# Mutating a minibinder against an mRNA interferase

The target is an mRNA interferase from the Terrabacteria group: MRRGEIRWADLDPGRGAESNKRRPAVIVSNDGANTTAARLGRGVITVVPVTSNIDRVYPFQVLLPSATTGLAHDSKAQAEQVRSIAGERVGSLIGTVTGVQLAALDEALRLHLAL

The starting binder, and first lead: NKEEEEIIEDLKELDKKLEKGEGPMSKEDEKAIERFANYLGKKKDSEIVELLEKFAKESEMMGDLFEIIKPQLASGRVREALEFMVRVMKRALN

Folding the sequences together gives this model.
């Protein structure tokens, strides 16, 4: 697992319509933490959920075209929904964001978090 | 024009650095990004969009960035999108 990878993630049940399902997510925790979590088989991975609902893309969200990411549909990363999950909830690799896309996601996170 | 050509040449050099994935941004790279930002910052919103479309045809990095900010350009947040683009450029090359 490395920063910028898009993986299936077993996210906690949401409220209402968001409950229950595996969703694509971008790994955004640092690679030192990612390596440690993978080696120990426990610990946390920080992810940004991805959705194919791109009707509106806010400034703190990043468009992820299917052509460059391996996603089935054009999608967006929702930096406002950044969260930690247990490392065992991180599933198989879908693809990897480009360097420009990862830098844009970093700036979206900074925008949303006021950093 | 001559200013646009100088900016395009700067962007193509930044493309090479991004492709190689080489280390931290040099002072020269930082100055090139600042020249880009200053040039566009003096333009009206409609001119900024036109220039970004032109630059997207001349630089792979600009093409990728244009697609990322296109939703904000379409919503009329042109200056905010330009500022976001500049921050992304600095981060991607660092």
């Amino acid at each position: 697992m490395r920063r910028g990878e898009i993986r299936w993630a077993d996210l906690d049940p949401g409220r209402g319509a968001e409950s229950n399902k595996r969703r694509p997510a971008v790994i955004v925790s640092n690679d030192g933490a990612n390596t440690t979590a993978a080696r120990l088989g426990r610990g946390v991975i920080t992810v940004v959920p991805v959705t194919s609902n791109i009707d509106r893309v806010y400034p703190f969200q990043v468009l992820l075209p299917s052509a460059t990411t391996g996603l089935a549909h054009d999608s967006k990363a929702q930096a406002e929904q950044v969260r930690s999950i247990a490392g065992e909830r991180v599933g198989s690799l879908i693809g990897t964001v480009t360097g420009v896309q990862l830098a844009a996601l970093d700036e979206a996170l900074r925008l949303h978090l006021a950093l | 024009n001559k200013e646009e050509e100088e900016i395009i040449e700067d962007l193509k050099e930044l493309d090479k650095k991004l492709e190689k994935g080489e280390g931290p941004m040099s002072k020269e790279d930082e100055k090139a990004i600042e020249r880009f930002a200053n040039y566009l910052g003096k333009k009206k919103d409609s001119e900024i969009v036109e220039l970004l479309e032109k630059f997207a045809k001349e630089s792979e990095m600009m093409g990728d960035l244009f697609e990322i900010i296109k939703p904000q350009l379409a919503s009329g947040r042109v200056r905010e999108a330009l500022e976001f683009m500049v921050r992304v450029m600095k981060r991607a090359l660092n």

All structures and effects described here come from computation and remain unverified by experiment.

1. How does binding shift, if at all, with alanine in place of the binder's Phe84 and phenylalanine in place of its Arg87? Result: Predicted binding shifts sharply downward. In the current lead, these helix 5 residues lie against a target helix: Phe84 on Ala104 and Glu107, and Arg87 in a salt bridge with Glu107. The mutant cannot be placed reliably, plausibly because it loses both a large packing surface and a complementary charge.

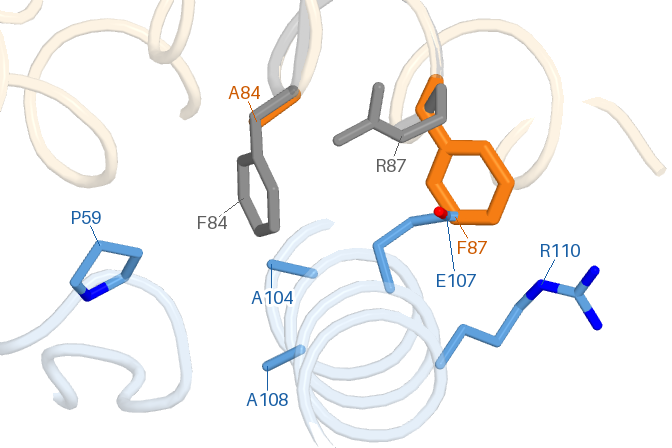
Ala84 and Phe87, overlaid on the earlier pose near target Ala104 and Glu107, with old side chains gray, new ones orange and target residues blue. These views use one predicted model apiece and draw its polar contacts as dashes; a bond that most other predictions lack is treated as absent in the text.

2. Does isoleucine in place of both Glu67 and Met85 damage binding? Result: It does; modelled binding suffers. On helix 4, Glu67 grazes target Leu63, and Ile67 brushes Pro65 as well. Position 85, on helix 5, has no lasting target contact either way, while binder Ile68 gains packing on target Val62. These contacts do not explain the decline.

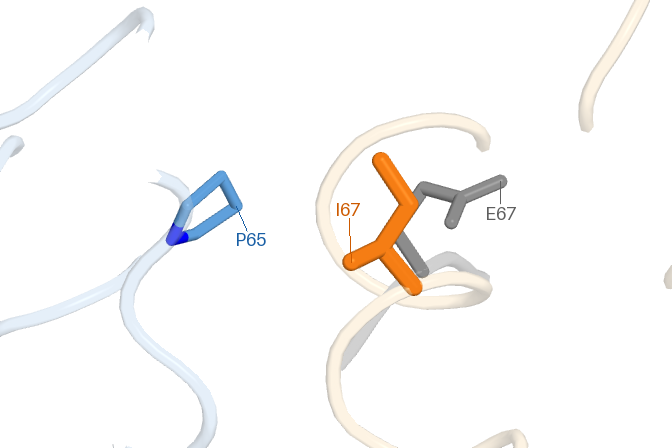
Isoleucine in place of Glu67, beside target Pro65.

3. Is isoleucine in place of Glu67, with lysine in place of Ser75, a neutral change? Result: No, it is predicted to be beneficial. Ile67 again skims target Leu63 and Pro65, a nonpolar patch that may suit it better than glutamate. On helix 4, Ser75 made no steady contact, whereas Lys75 approaches target Arg56, a like charge. That hardly explains a gain, and Ile67 also appeared in the previous mutant, so neither mutation earns sole credit. Both carry forward into the current lead.

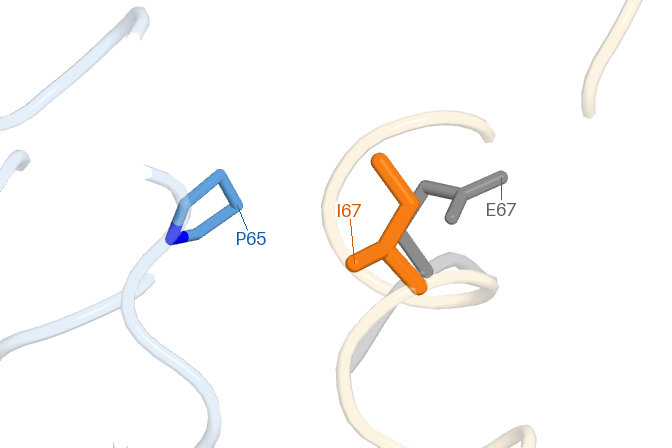
Isoleucine in place of Glu67, with target Pro65.

4. Would glycine in place of Gln72, with alanine in place of Met85, improve, impair or maintain binding? Result: It likely impairs binding severely. Gln72 reaches from helix 4 to a target loop, hydrogen bonding to the Val57 backbone and resting on Pro59. Glycine does neither and may loosen the helix; position 85 stays out of contact. New packing of binder Met61 on target Val100, and binder Ile67 on Pro65, apparently cannot compensate.

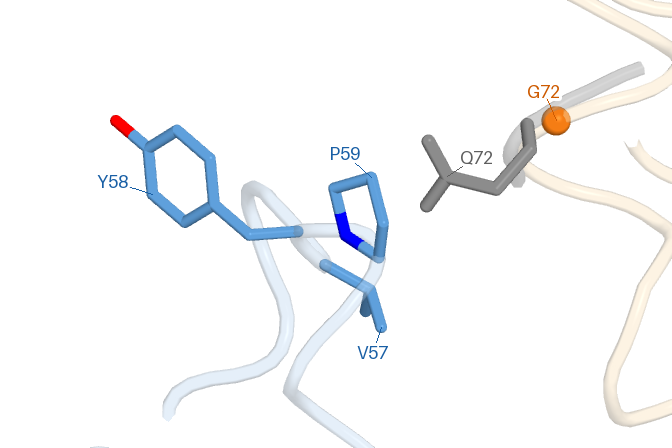
Glycine in place of Gln72, by target Val57, Tyr58 and Pro59.

5. Does tyrosine in place of Arg77, with leucine in place of Ala92, compromise recognition of the target? Result: Yes, predicted recognition is compromised. In a binder loop, Arg77 grazes target Pro59, while Tyr77 grazes Arg56 instead. On helix 5, Leu92 turns alanine's faint contacts with target Val100 and Ala103 into real packing. Added hydrophobic contact would ordinarily help, so the cause is unclear.

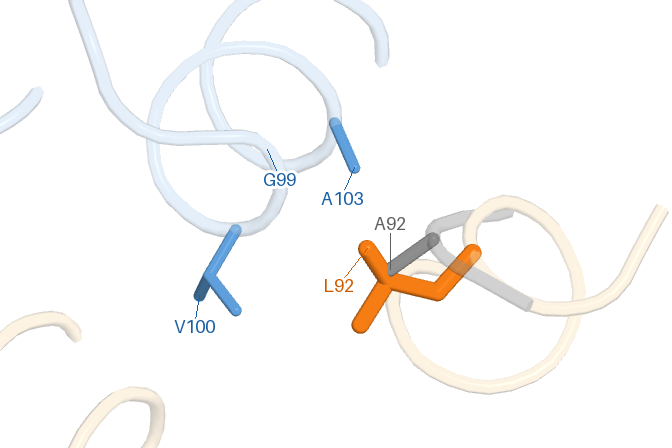
Leucine in place of Ala92, near target Gly99, Val100 and Ala103.

6. Which way does binding move with leucine in place of Arg87 and tyrosine in place of Ala92? Result: Computed binding drops steeply. No dependable binding position emerges. Leucine cannot reproduce Arg87's salt bridge with target Glu107, and tyrosine may crowd the spot where alanine just reaches target Gly99, Val100 and Ala103.

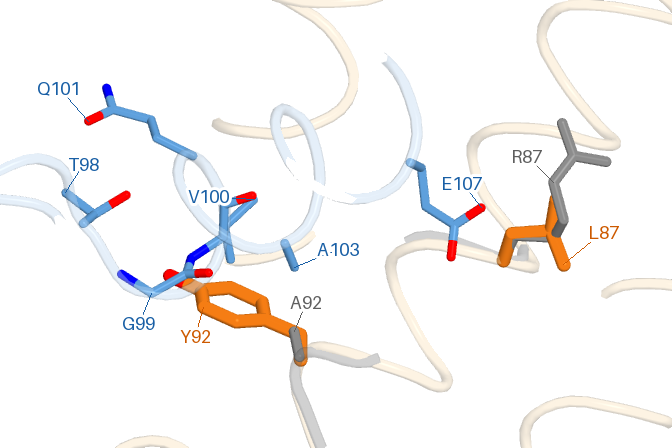
Leu87 and Tyr92, overlaid on the earlier pose near target Val100, Ala103 and Glu107.

7. Is binding damaged by lysine in place of Val88 and serine in place of Arg91? Result: It is; predicted binding suffers badly. Both sit on helix 5. Val88 nestles against target Ala103, Ala104 and Glu107. Arg91 lies along Ala103 and Asp106 and forms a salt bridge with Glu107, despite the target's nearby Arg110. The mutant's placement is uncertain, perhaps because lysine brings charge onto the alanines and serine is too short and uncharged to replace arginine.

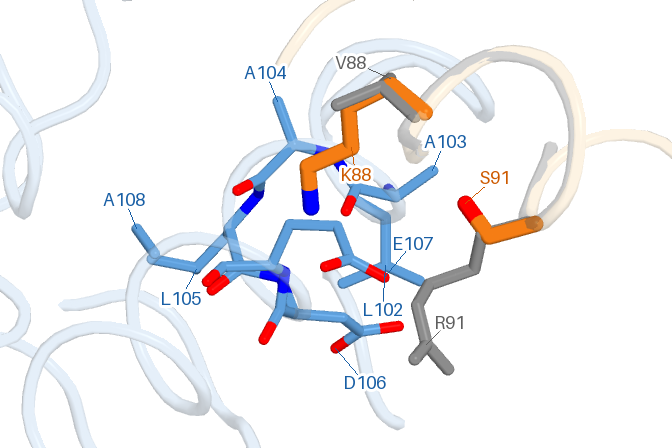
Lys88 and Ser91, overlaid on the earlier pose beside target Ala103, Ala104, Asp106 and Glu107.

8. Is glutamate in place of Ile67, with leucine in place of Gln72, neutral for binding? Result: No, it is expected to be highly detrimental. The model finds no convincing arrangement. Restoring Glu67 puts charge back beside target Leu63 and Pro65, though the starting binder tolerated that. The likelier problem is leucine, whose side chain cannot hydrogen bond to the target's Val57 backbone.

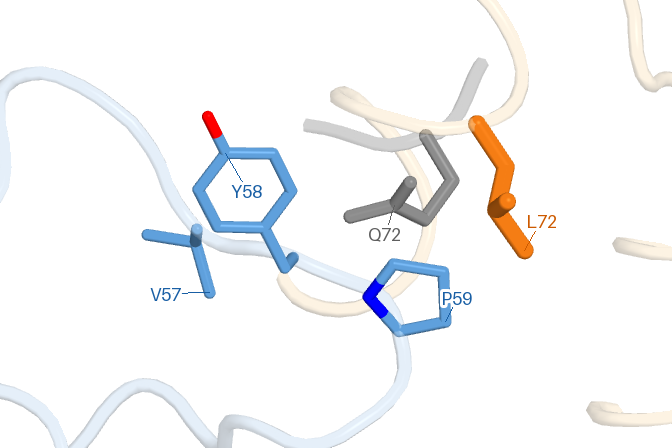
Leucine in place of Gln72, near target Val57, Tyr58 and Pro59.

9. Does lysine in place of Ile68, with glutamate in place of Pro71, improve, impair or maintain binding? Result: It likely impairs binding. On helix 4, Ile68 packs against target Val62, Gln101 and Ala104, and Pro71 against Val57 and Leu63. Lys68 instead lies on Val57 and Pro59 and hydrogen bonds to the backbone of Pro59 and Gln61; Glu71 loses contact. Binder Phe84 leaves target Ala104, while binder Leu18 reaches Val100 and binder Asp64 engages Pro65 and Gln101. The rearranged interface seems a poor exchange for the original hydrophobic fit.

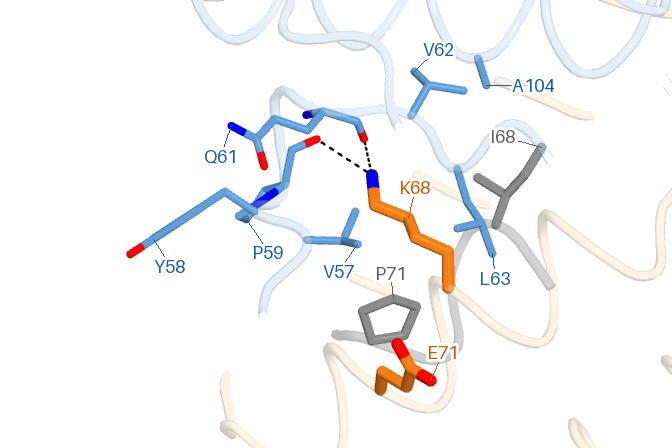
Lys68 and Glu71 in place of isoleucine and proline, among target Val57, Pro59, Val62 and Leu63.

10. Is recognition compromised by threonine in place of Ile68 and aspartate in place of Phe84? Result: Yes, modelled recognition is greatly compromised. The mutant has no trustworthy placement. Both original side chains cover target Ala104, and both replacements are smaller and polar. Asp84 may also repel target Glu107.

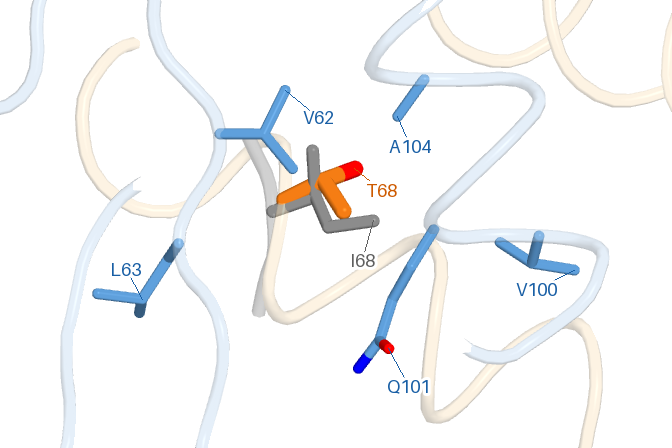
Threonine in place of Ile68, near target Val62, Gln101 and Ala104.

11. How does binding respond to valine in place of Ile68 and alanine in place of Gln72? Result: Predicted binding falls a long way. The complex is left poorly defined. Valine remains hydrophobic but has less reach toward target Val62 and Ala104, and alanine cannot supply the hydrogen bond to Val57. The pairing leaves open whether valine alone is tolerable.

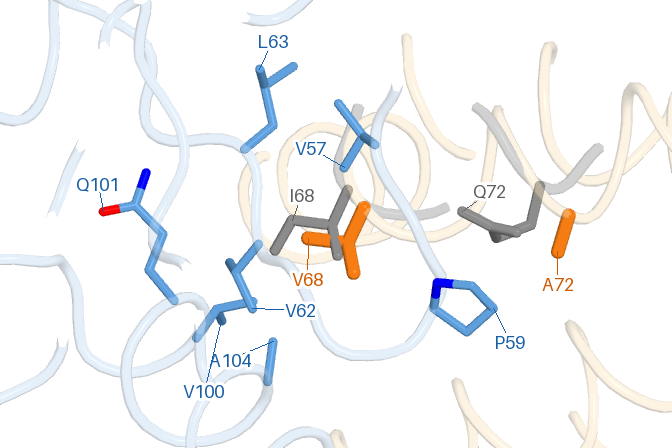
Val68 and Ala72 in place of isoleucine and glutamine, near target Val57, Pro59, Val62 and Ala104.

12. Does methionine in place of Pro71, with phenylalanine in place of Arg77, harm binding? Result: It does; computed binding suffers heavily. Met71 retains proline's contact with target Val57 but loses Leu63, and Phe77 gives up a faint touch on Pro59. These losses look small for such a decline. Proline's rigid ring may help shape helix 4, something methionine cannot imitate.

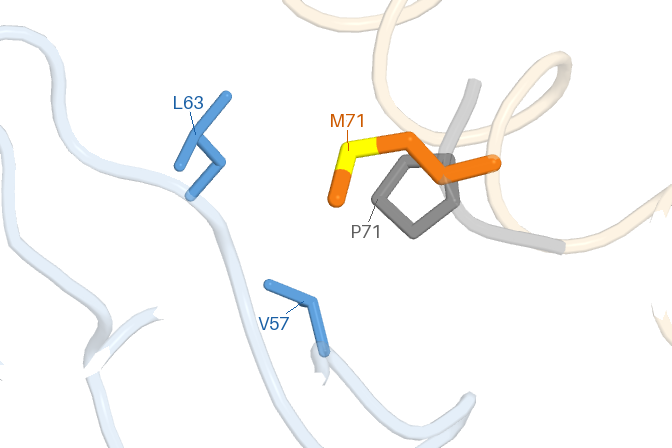
Methionine in place of Pro71, beside target Val57 and Leu63.

13. Is glutamate in place of Gln72, with glutamine in place of Arg77, a neutral change? Result: No, it is predicted to be strongly detrimental. Glu72 only skims target Val57 and Pro59, and Gln77 makes no sustained contact, although binder Ile67 settles onto target Pro65. Glutamate has glutamine's shape but lacks its amide hydrogens, suggesting that the target backbone needs a hydrogen bond donor here.

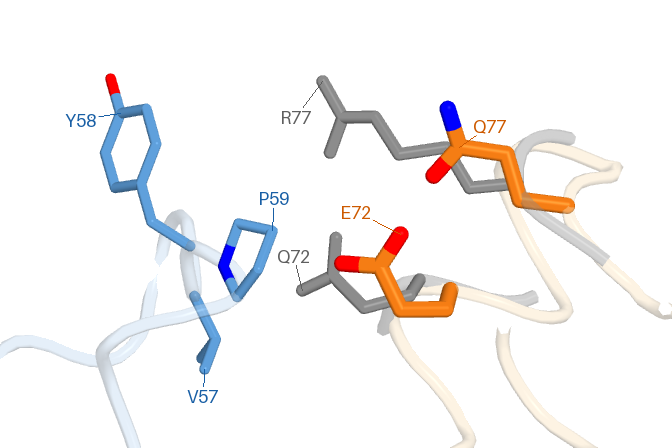
Glu72 and Gln77 in place of glutamine and arginine, by target Val57, Tyr58 and Pro59.

14. Would histidine in place of Leu11, with serine in place of Lys44, improve, impair or maintain binding? Result: It likely maintains binding. Position 11, on helix 1, and position 44, in a loop, make no steady target contact before or after, which probably explains the indifference. Neither mutation is kept.

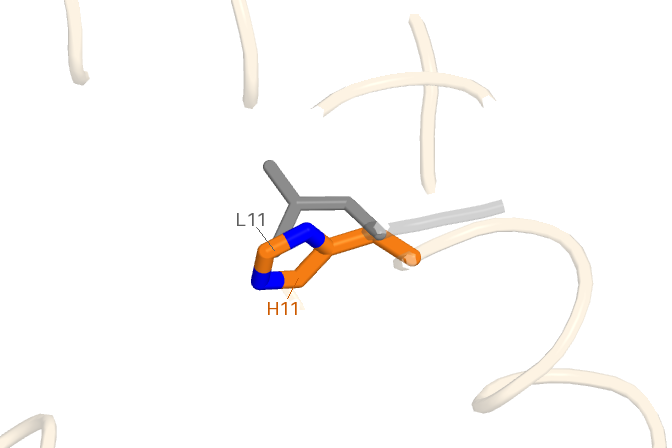
Histidine in place of Leu11, with no target residue close enough to draw.

15. Does glutamate in place of Asp64, with glutamine in place of Glu80, compromise recognition? Result: No, predicted recognition improves. On helix 4, Asp64 only brushes target Val100. Glutamate, one carbon longer, hydrogen bonds to Thr98 in a target loop and packs against both Thr98 and Val100. That reach plausibly helps, although position 80, on helix 5 and out of contact throughout, could contribute indirectly. Both mutations join the current lead.

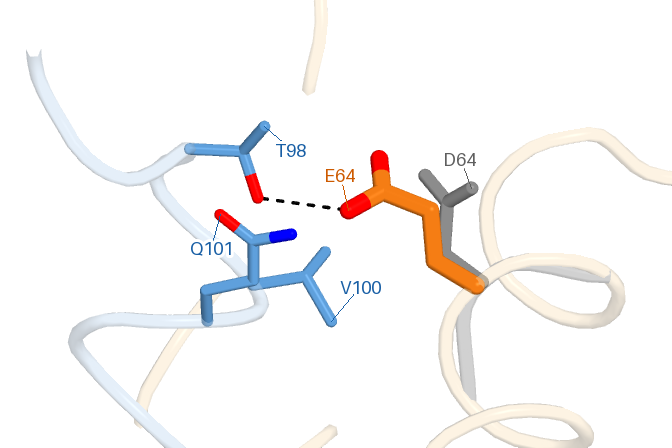
Glutamate in place of Asp64, near target Thr98, Val100 and Gln101.

16. How does binding shift with isoleucine in place of Gln72 and tyrosine in place of Arg91? Result: Modelled binding shifts far downward. Ile72 keeps target Pro59 but loses the hydrogen bond to Val57. Tyr91 rests on target Arg110, abandoning Ala103, Asp106 and the Glu107 salt bridge. Removing a like-charge pairing and adding binder Ile67's packing on target Leu63 seem insufficient to replace two polar anchors.

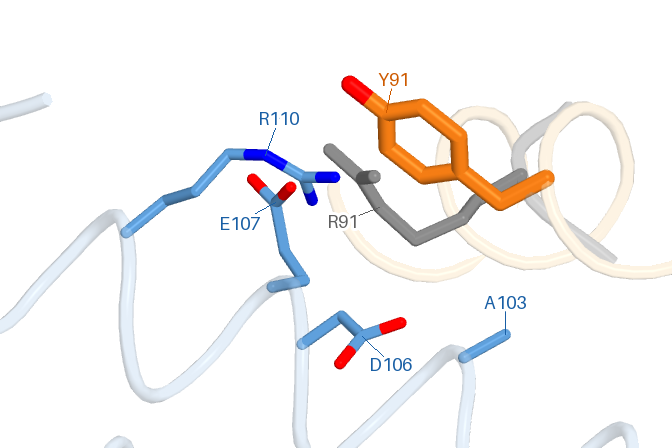
Tyrosine in place of Arg91, near target Ala103, Asp106, Glu107 and Arg110.

17. Does isoleucine in place of Glu64, with valine in place of Phe84, damage binding? Result: It does; binding is expected to suffer greatly. Ile64 still packs on target Thr98 and Val100 but cannot make the hydrogen bond. Val84, apparently too short, loses target Ala104 and Glu107. Binder Arg91 also stops packing on Glu107, while binder Ala92 gains contact with Val100.

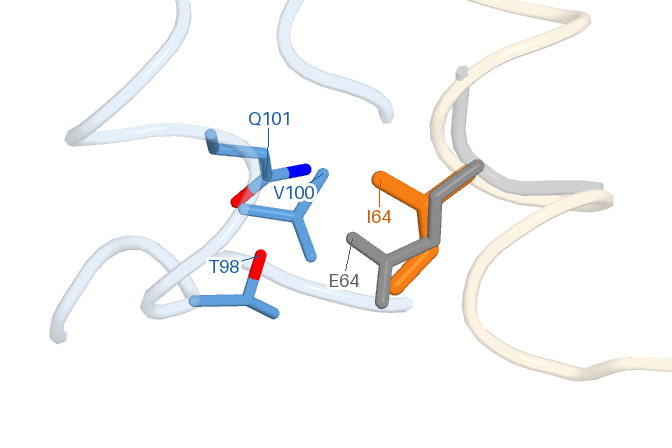
Isoleucine in place of Glu64, near target Thr98, Val100 and Gln101.

The best design is mutant 15, carrying Glu64, Ile67, Lys75 and Gln80. It is predicted to bind far better than the starting binder, with a confidently modelled interface.

Its sequence: NKEEEEIIEDLKELDKKLEKGEGPMSKEDEKAIERFANYLGKKKDSEIVELLEKFAKESEMMGELFIIIKPQLAKGRVRQALEFMVRVMKRALN

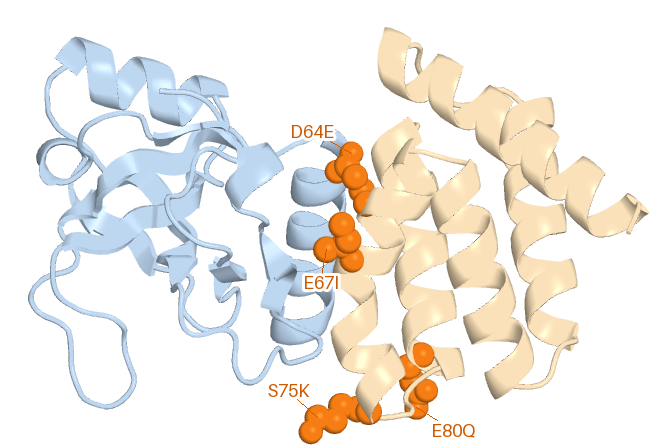
The final complex, with the target pale blue, the binder pale orange and side chains that differ from the start as orange spheres.

Because the mutations came in pairs, individual preferences are inferences. The predictions favor a hydrophobic center, with binder Leu65, Ile68, Phe84 and Val88 covering target Val62, Val100, Ala103 and Ala104, and binder Pro71 resting on Val57. Around it, they favor polar side chains with enough reach: binder Glu64 for target Thr98, Gln72 for the Val57 backbone, and Arg87 and Arg91 against Glu107, with Arg91 providing the salt bridge in the final model.

They disfavor shrinking or charging the central residues, replacing Pro71 or Gln72, and removing either of those arginines. Larger side chains at binder position 92 and replacements for Arg77 also appear only in mutants with weaker predicted binding, so extra hydrophobic contact is no guarantee of a gain.